# A nanobody against a bacterial molybdenum-binding transcriptional regulator

The surface this nanobody covers on the molybdenum-binding transcriptional regulator combines an exposed strand, a glycine-rich loop and neighbouring helices. The binder's CDR3 runs along the strand, while CDR2 faces the helices.

Target sequence: MSKASSKTAQLKPRFRITLHGEIALGPGKVDLLEAIGRTGSISAAAREIGLSYRRAWGMVDTMNQCFKSPLVARSKGGAGGGGAELTVLGQGVIDRYRTMETKALKTVQAEWKSLSKHLNTK

Starting nanobody: EVQLVESGGGLVQAGGSLRLSCAASGRTDDIASEGWFRQAPGKERTFVARIYFGGGIIYYADSVKGRFTISRDNAKNTVYLQMNSLKPEDTAIYYCAANVQISPYLVYYYWGQGTQVTVSS

Structure prediction before any mutation:
Amino acid sequence: MSKASSKTAQLKPRFRITLHGEIALGPGKVDLLEAIGRTGSISAAAREIGLSYRRAWGMVDTMNQCFKSPLVARSKGGAGGGGAELTVLGQGVIDRYRTMETKALKTVQAEWKSLSKHLNTK
Amino acid sequence: EVQLVESGGGLVQAGGSLRLSCAASGRTDDIASEGWFRQAPGKERTFVARIYFGGGIIYYADSVKGRFTISRDNAKNTVYLQMNSLKPEDTAIYYCAANVQISPYLVYYYWGQGTQVTVSS
């Protein structure tokens, strides 16, 4: 899904997956996973997306508890020596989540077009 | 037990293009992703681009989006970085890195020796 830096109107799906009263995955958590994949560090990922380290760490802990295997694992040998990195499962979870967003947007395109004609884009 | 060899670096004028290659050998079946990092003089090594092998998910640093393209040739175990519209700020040693998932709890990086890219104004 393409995004413009100077936007007028956009439809953004915001799926939340819940499990046992926890939010296992949501837009903020997937953004964090992607930032970890870019940076190799929870602290650097948090800075990149505007979260505190404590908040980011808590989000990773929640995701790792909610899934059958960790989405984020400890890494060795990275740019800073040690850190955090996406597991294979973490990579797959991001892919599926982003695919869900894309498919949802395509599915509702006619309704979105109809609704957006009424938005005050000025 | 994974060896990475970068090639394709060199001197280029601003606005020009280069294509870097990273050939992987050894125990390549366990590689989960490969990527490029760069280190400018006096700076820390920073992320440039990464491709995950499972679903083809690709990430770029904001500073290179739209200018750099990462791709993979599975048959040759080679990952490429096509660098277009190069700027003097892109001058750095470019390192290829591979991530191998050792267990559900541990990922290990392997690094190449690096290839120099110099962009003159």
């Amino acid at each position: 899904m393409s995004k413009a830096s100077s936007k007028t109107a956009q439809l953004k799906p915001r799926f939340r997956i819940t499990l046992h009263g926890e939010i296992a995955l949501g837009p903020g958590k997937v953004d964090l996973l992607e930032a970890i994949g870019r940076t190799g560090s929870i602290s650097a990922a948090a800075r990149e997306i505007g979260l505190s380290y404590r908040r980011a760490w808590g989000m990773v802990d929640t995701m790792n508890q909610c899934f059958k295997s960790p989405l984020v694992a400890r890494s060795k040998g990275g740019a800073g020596g040690g850190g955090a990195e996406l597991t294979v499962l973490g990579q797959g979870v991001i892919d599926r989540y982003r695919t869900m967003e894309t498919k949802a947007l395509k599915t509702v395109q006619a309704e979105w077009k109809s609704l957006s004609k009424h938005l005050n884009t000025k | 037990e994974v060896q990475l060899v970068e090639s394709g670096g060199g001197l280029v004028q601003a606005g020009g293009s280069l294509r870097l290659s990273c050939a992987a050998s050894g125990r390549t079946d366990d590689i989960a992703s490969e990527g490029w990092f760069r280190q400018a003089p006096g700076k820390e090594r920073t992320f440039v681009a990464r491709i995950y092998f499972g679903g083809g998910i690709i990430y770029y640093a904001d500073s290179v989006k739209g200018r750099f393209t990462i791709s993979r040739d599975n048959a040759k175990n080679t990952v490429y970085l096509q660098m277009n519209s190069l700027k003097p700020e892109d001058t750095a040693i470019y390192y290829c890195a591979a991530n191998v998932q050792i267990s559900p709890y541990l990922v290990y990086y392997y690094w190449g020796q690096g290839t120099q890219v110099t962009v003159s104004s």

All structures and effects described here come from computational prediction and assessment of the interface, not from measurement. Each variant is compared with the baseline, the best design up to that point. Numbering is sequential along each chain, without an antibody scheme, and residues belong to the binder unless marked as the target's.

## CDR3 along the target strand

L106E/Y108T replaces two residues that rest against target Lys76. The variant ranks worse and is set aside. It has no reliable pose; lost packing on the lysine may matter, but the two mutations cannot be separated here.

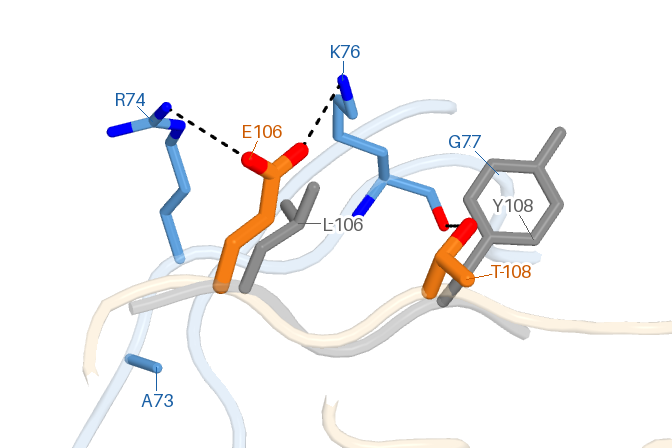
L106E/Y108T near target Arg74 and Lys76, with old side chains gray, new ones orange and target residues blue. The close-ups each come from a single predicted structure, whose polar contacts are dashed; only those that persist from model to model count as bonds in the text.

V107N changes a valine that packs against target Glu85 and forms backbone hydrogen bonds with target Arg74 and Lys76. The mutation is predicted to be neutral, so valine stays. Asn107 keeps the backbone bonds and lies against target Ser75. Nearby, Asn99 gains a hydrogen bond to that serine while Gln101 loses its packing against target Thr87, so gains and losses may cancel.

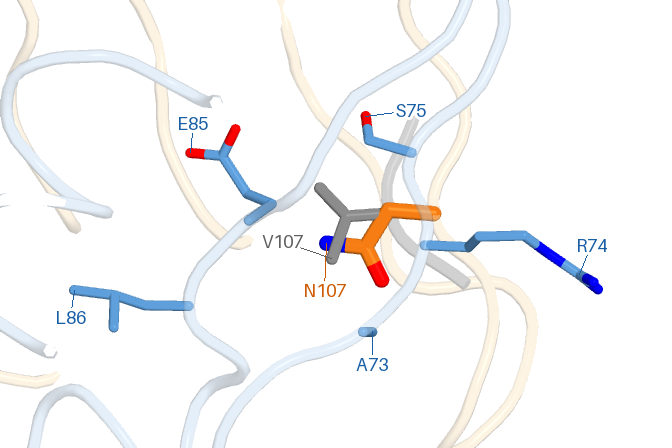
V107N beside target Arg74, Ser75 and Glu85.

## CDR2 against the helices

In R50V/Y59V, the original arginine forms a salt bridge with target Glu85 and a hydrogen bond to the backbone of target Gly37, while the tyrosine lies against target Glu34 and Arg38. The pair is predicted to be deleterious and is dropped. No dependable pose emerges, but valines are probably too short to replace these contacts.

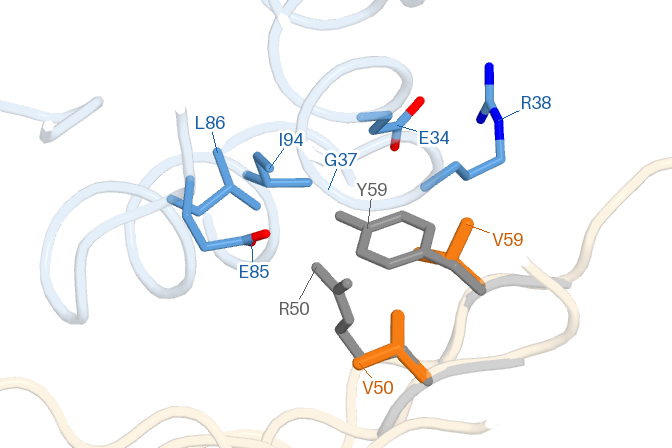
R50V/Y59V laid onto the baseline pose, near target Glu34, Gly37, Arg38 and Glu85.

I57T alters an isoleucine in contact with target Ile94. This variant ranks better and becomes the baseline. Thr57 hydrogen-bonds to target Asp95, and Tyr59 gains a hydrogen bond to target Gln91. Threonine keeps a branched shape but adds a hydroxyl, which seems to suit this partly polar helix face.

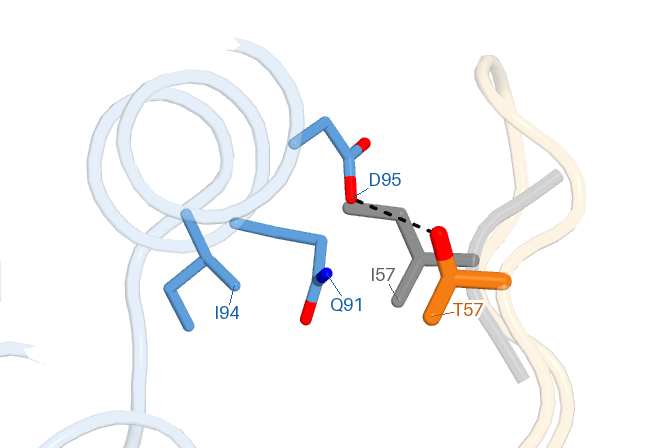
I57T beside target Gln91, Ile94 and Asp95.

## Side chains across CDR3 and CDR2

L106E, now alone, replaces a leucine that lies against target Arg74 and Lys76 in this baseline. The variant is predicted to bind more weakly, and leucine stays. Glu106 forms a salt bridge with target Lys76 but no longer packs against target Arg74. An exposed charge pair may be worth less than leucine's cover of both long side chains.

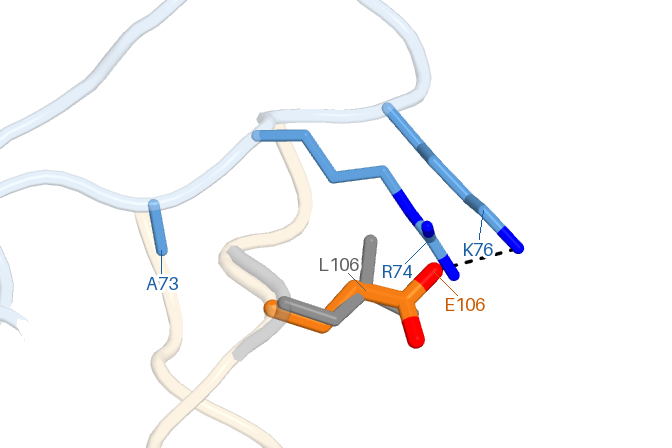
L106E beside target Arg74 and Lys76.

P104M/V107E changes a proline that grazes target Pro70, Ala73 and Thr87, along with the valine beside target Glu85. It ranks far worse and is discarded. The pose is uncertain; repulsion between the glutamates is plausible, as is a loss of loop rigidity.

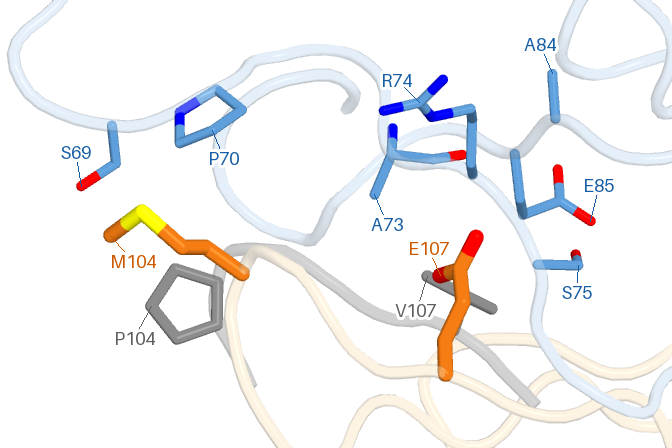
P104M/V107E near target Pro70, Ala73 and Glu85.

T57H replaces the threonine that hydrogen-bonds to target Asp95. The prediction is strongly deleterious, so Thr57 remains. The binder cannot be placed reliably, perhaps because a ring fits poorly where branched isoleucine and threonine are accommodated.

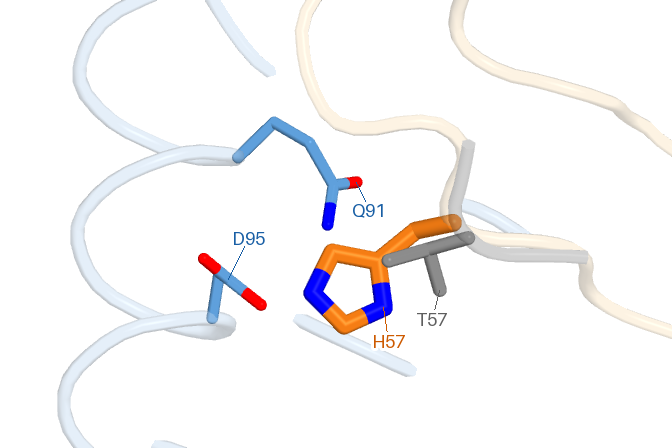
T57H near target Gln91 and Asp95.

R50S/T57M changes that same threonine and the arginine linking target Gly37 and Glu85. Predicted binding is much weaker, and neither mutation is kept. There is no trustworthy pose. Losing polar contacts at both sites could be responsible, though each mutation's share is unknown.

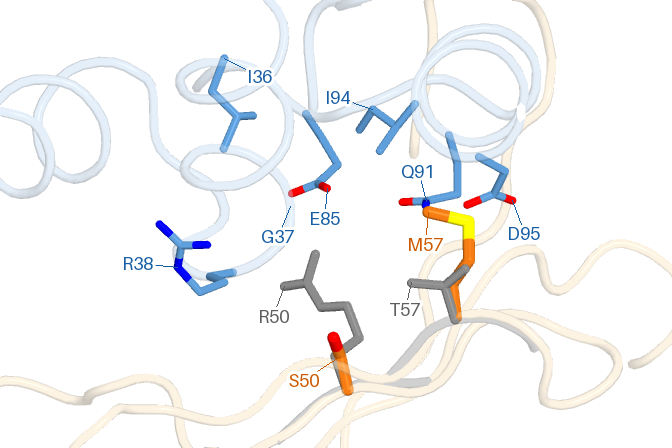
R50S/T57M laid onto the baseline pose, near target Gly37, Glu85 and Asp95.

V107A shortens the valine that pairs with the target strand and touches target Glu85. It ranks far below the baseline, which stands. No convincing pose results. Since alanine could make the same backbone bonds, side-chain bulk probably helps seat the strand.

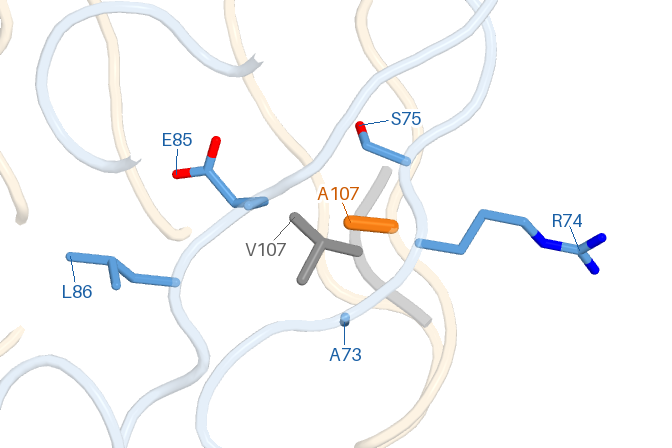
V107A near target Arg74, Ser75 and Glu85.

Y105W enlarges a ring that rests on target Pro70, at a residue whose backbone bonds to that of target Arg74. The mutation is predicted to be deleterious and is not retained. Trp105 preserves both interactions, so the contacts do not explain the result.

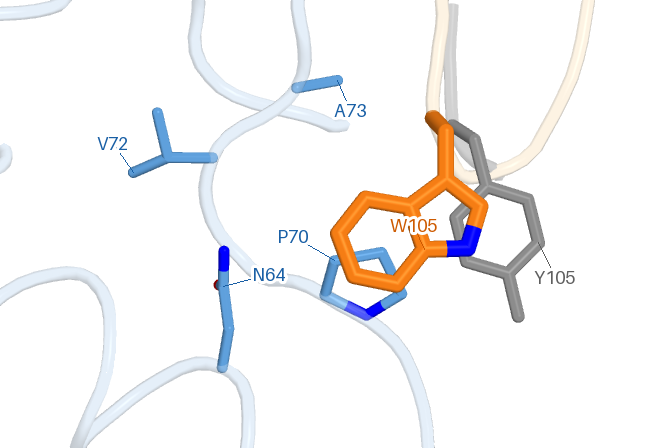
Y105W beside target Pro70 and Ala73.

G55E adds a side chain where CDR2 only brushes target Asp95. The variant ranks much worse, and glycine stays. With the pose unresolved, possible causes include repulsion from the aspartate and a turn that needs glycine's backbone freedom.

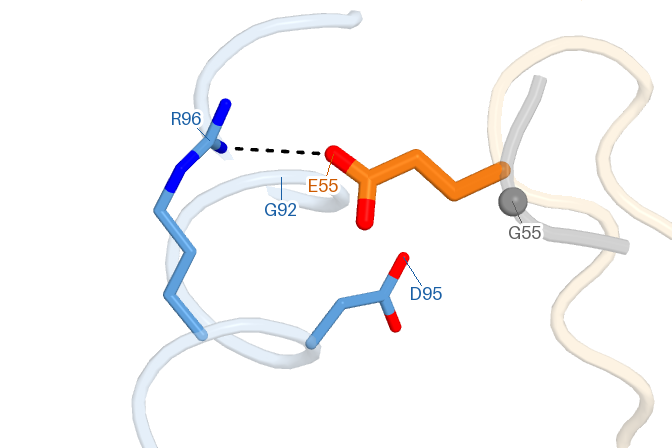
G55E near target Gly92, Asp95 and Arg96.

Y105K exchanges the ring on target Pro70 for a flexible, charged chain. This variant is predicted to bind far more weakly and is dropped. Its placement is uncertain. Together with the milder loss for tryptophan, this suggests that the proline favors an aromatic partner of tyrosine's size.

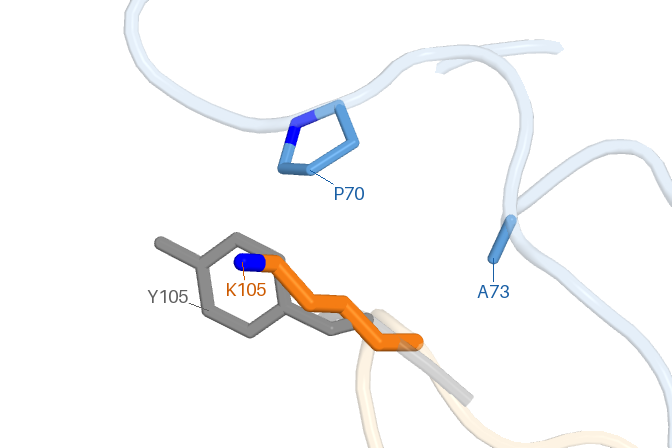
Y105K near target Pro70 and Ala73.

V107D puts an acid in place of the valine against target Glu85. It is predicted to be strongly deleterious, leaving the baseline unchanged. Although no reliable pose is available, the comparison with asparagine is useful: nearly the same shape is tolerated when uncharged, which points to repulsion from the glutamate.

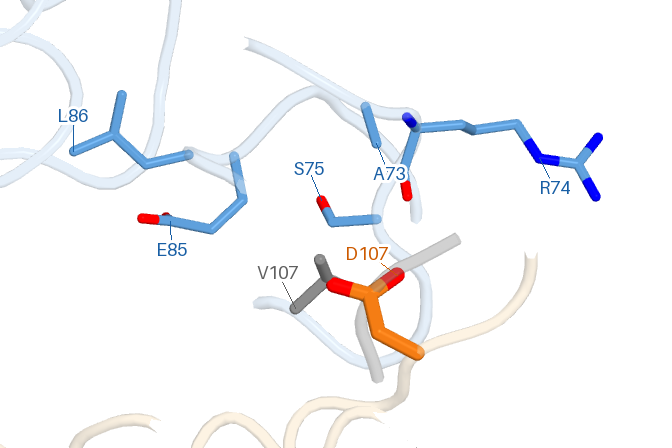
V107D laid onto the baseline pose, near target Ser75 and Glu85.

P104W replaces the proline in light contact with target Pro70, Ala73 and Thr87. The variant ranks far worse and is rejected. It yields no well-defined pose. Proline may hold CDR3 in shape despite touching little, or tryptophan may simply be too large.

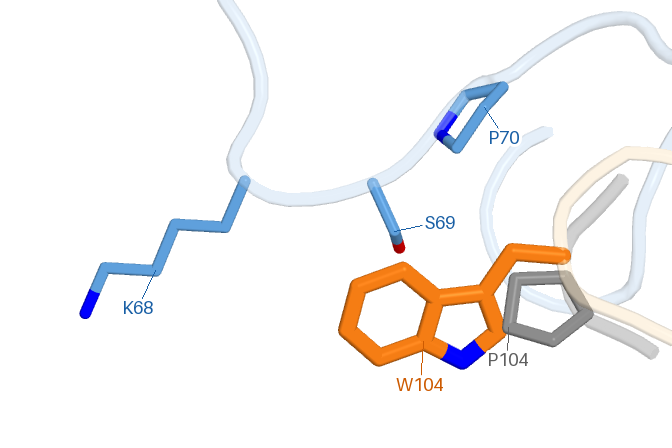
P104W near target Lys68, Ser69 and Pro70.

## Around target Glu85 to Val88

N99K places a positive charge at an asparagine that just reaches target Glu85. Much weaker binding is predicted, so Asn99 remains. No pose is secure enough to show a salt bridge. Lysine may crowd a glutamate already engaged by Arg50, Tyr52 and Tyr109.

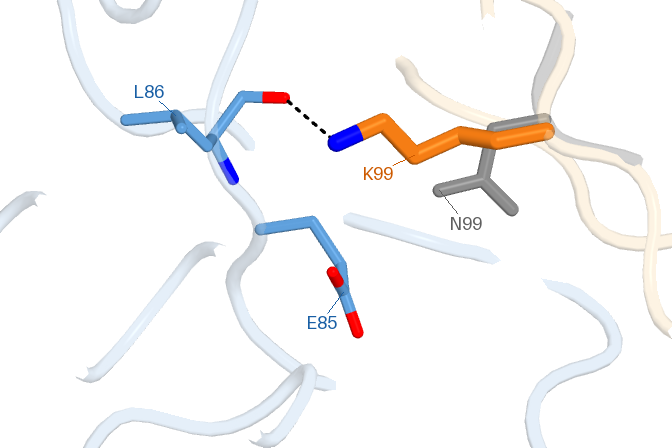
N99K near target Glu85 and Leu86.

Y52F/V107I removes the hydroxyl from a tyrosine that hydrogen-bonds to target Glu85 and contacts target Leu86 and Gln91, and enlarges the valine beside that glutamate. The pair is predicted to be beneficial and joins the baseline. Phe52 loses the hydrogen bond but keeps its packing and reaches target Gly37. Ile107 retains valine's contacts and adds target Ser75 and Thr87. Fuller packing is a likely reason, though neither mutation can be credited alone.

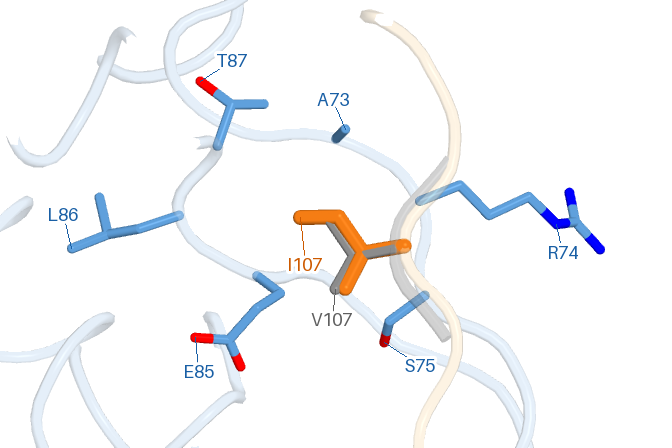
V107I beside target Ser75, Glu85 and Thr87.

A32Y changes a CDR1 alanine that makes only glancing contact with target Val88. The variant is predicted to bind more tightly and is carried forward. Tyr32 lies against that valine and hydrogen-bonds to the backbone of target Leu86, while framework Phe37 gains contact with target Ala79. The tyrosine appears to span a gap that alanine leaves open.

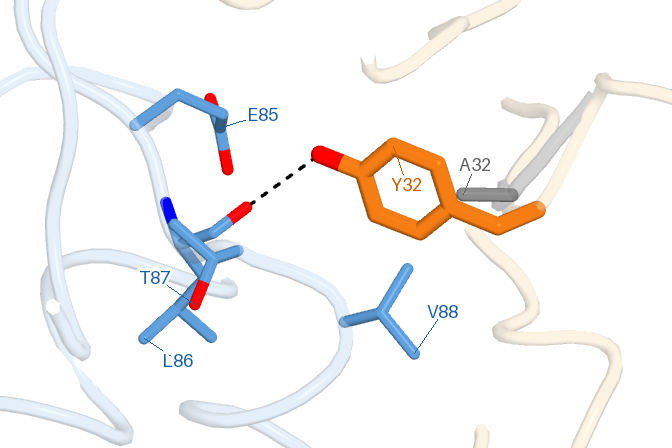
A32Y beside target Leu86 and Val88.

## The interface as a whole

The best design carries A32Y/Y52F/I57T/V107I. It ranks far better than the start, and its interface is predicted with moderate confidence.

Its sequence: EVQLVESGGGLVQAGGSLRLSCAASGRTDDIYSEGWFRQAPGKERTFVARIFFGGGTIYYADSVKGRFTISRDNAKNTVYLQMNSLKPEDTAIYYCAANVQISPYLIYYYWGQGTQVTVSS

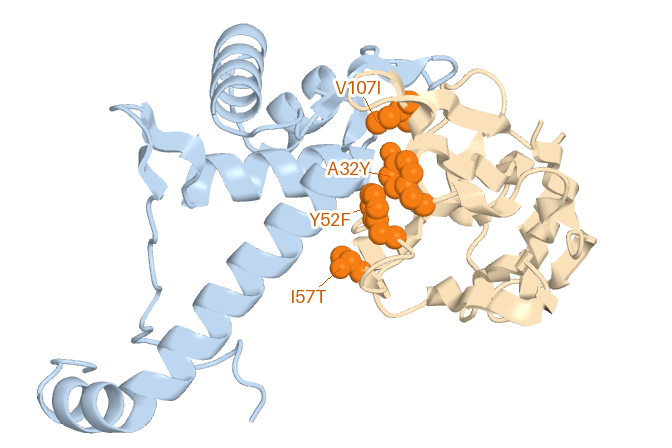
The final complex, with the target pale blue, the binder pale orange and the side chains of A32Y/Y52F/I57T/V107I as orange spheres.

The predictions favor a CDR3 that pairs with the backbone of target Arg74 and Lys76 through binder positions 107 and 109. Position 107 suits an uncharged side chain larger than alanine, with isoleucine in the best design, preceded by Pro104, Tyr105 and Leu106. Gln101, Tyr109 and Trp111 also hydrogen-bond to the target, but their alternatives are untested.

Toward the helices, the favored pattern keeps Arg50 on target Glu85 and Tyr59 along target Glu34 and Arg38, with phenylalanine at 52, although all three positions are tested only in paired mutations. A small hydroxyl-bearing residue at 57 suits target Asp95, and tyrosine at 32 reaches target Leu86 and Val88.

The predictions disfavor acids at binder positions 55, 106 and 107, lysine at 99 or 105, histidine at 57, and tryptophan at 104 or 105. On this surface, close packing and well-placed hydroxyls fare better than added charges, even when an opposite charge is nearby.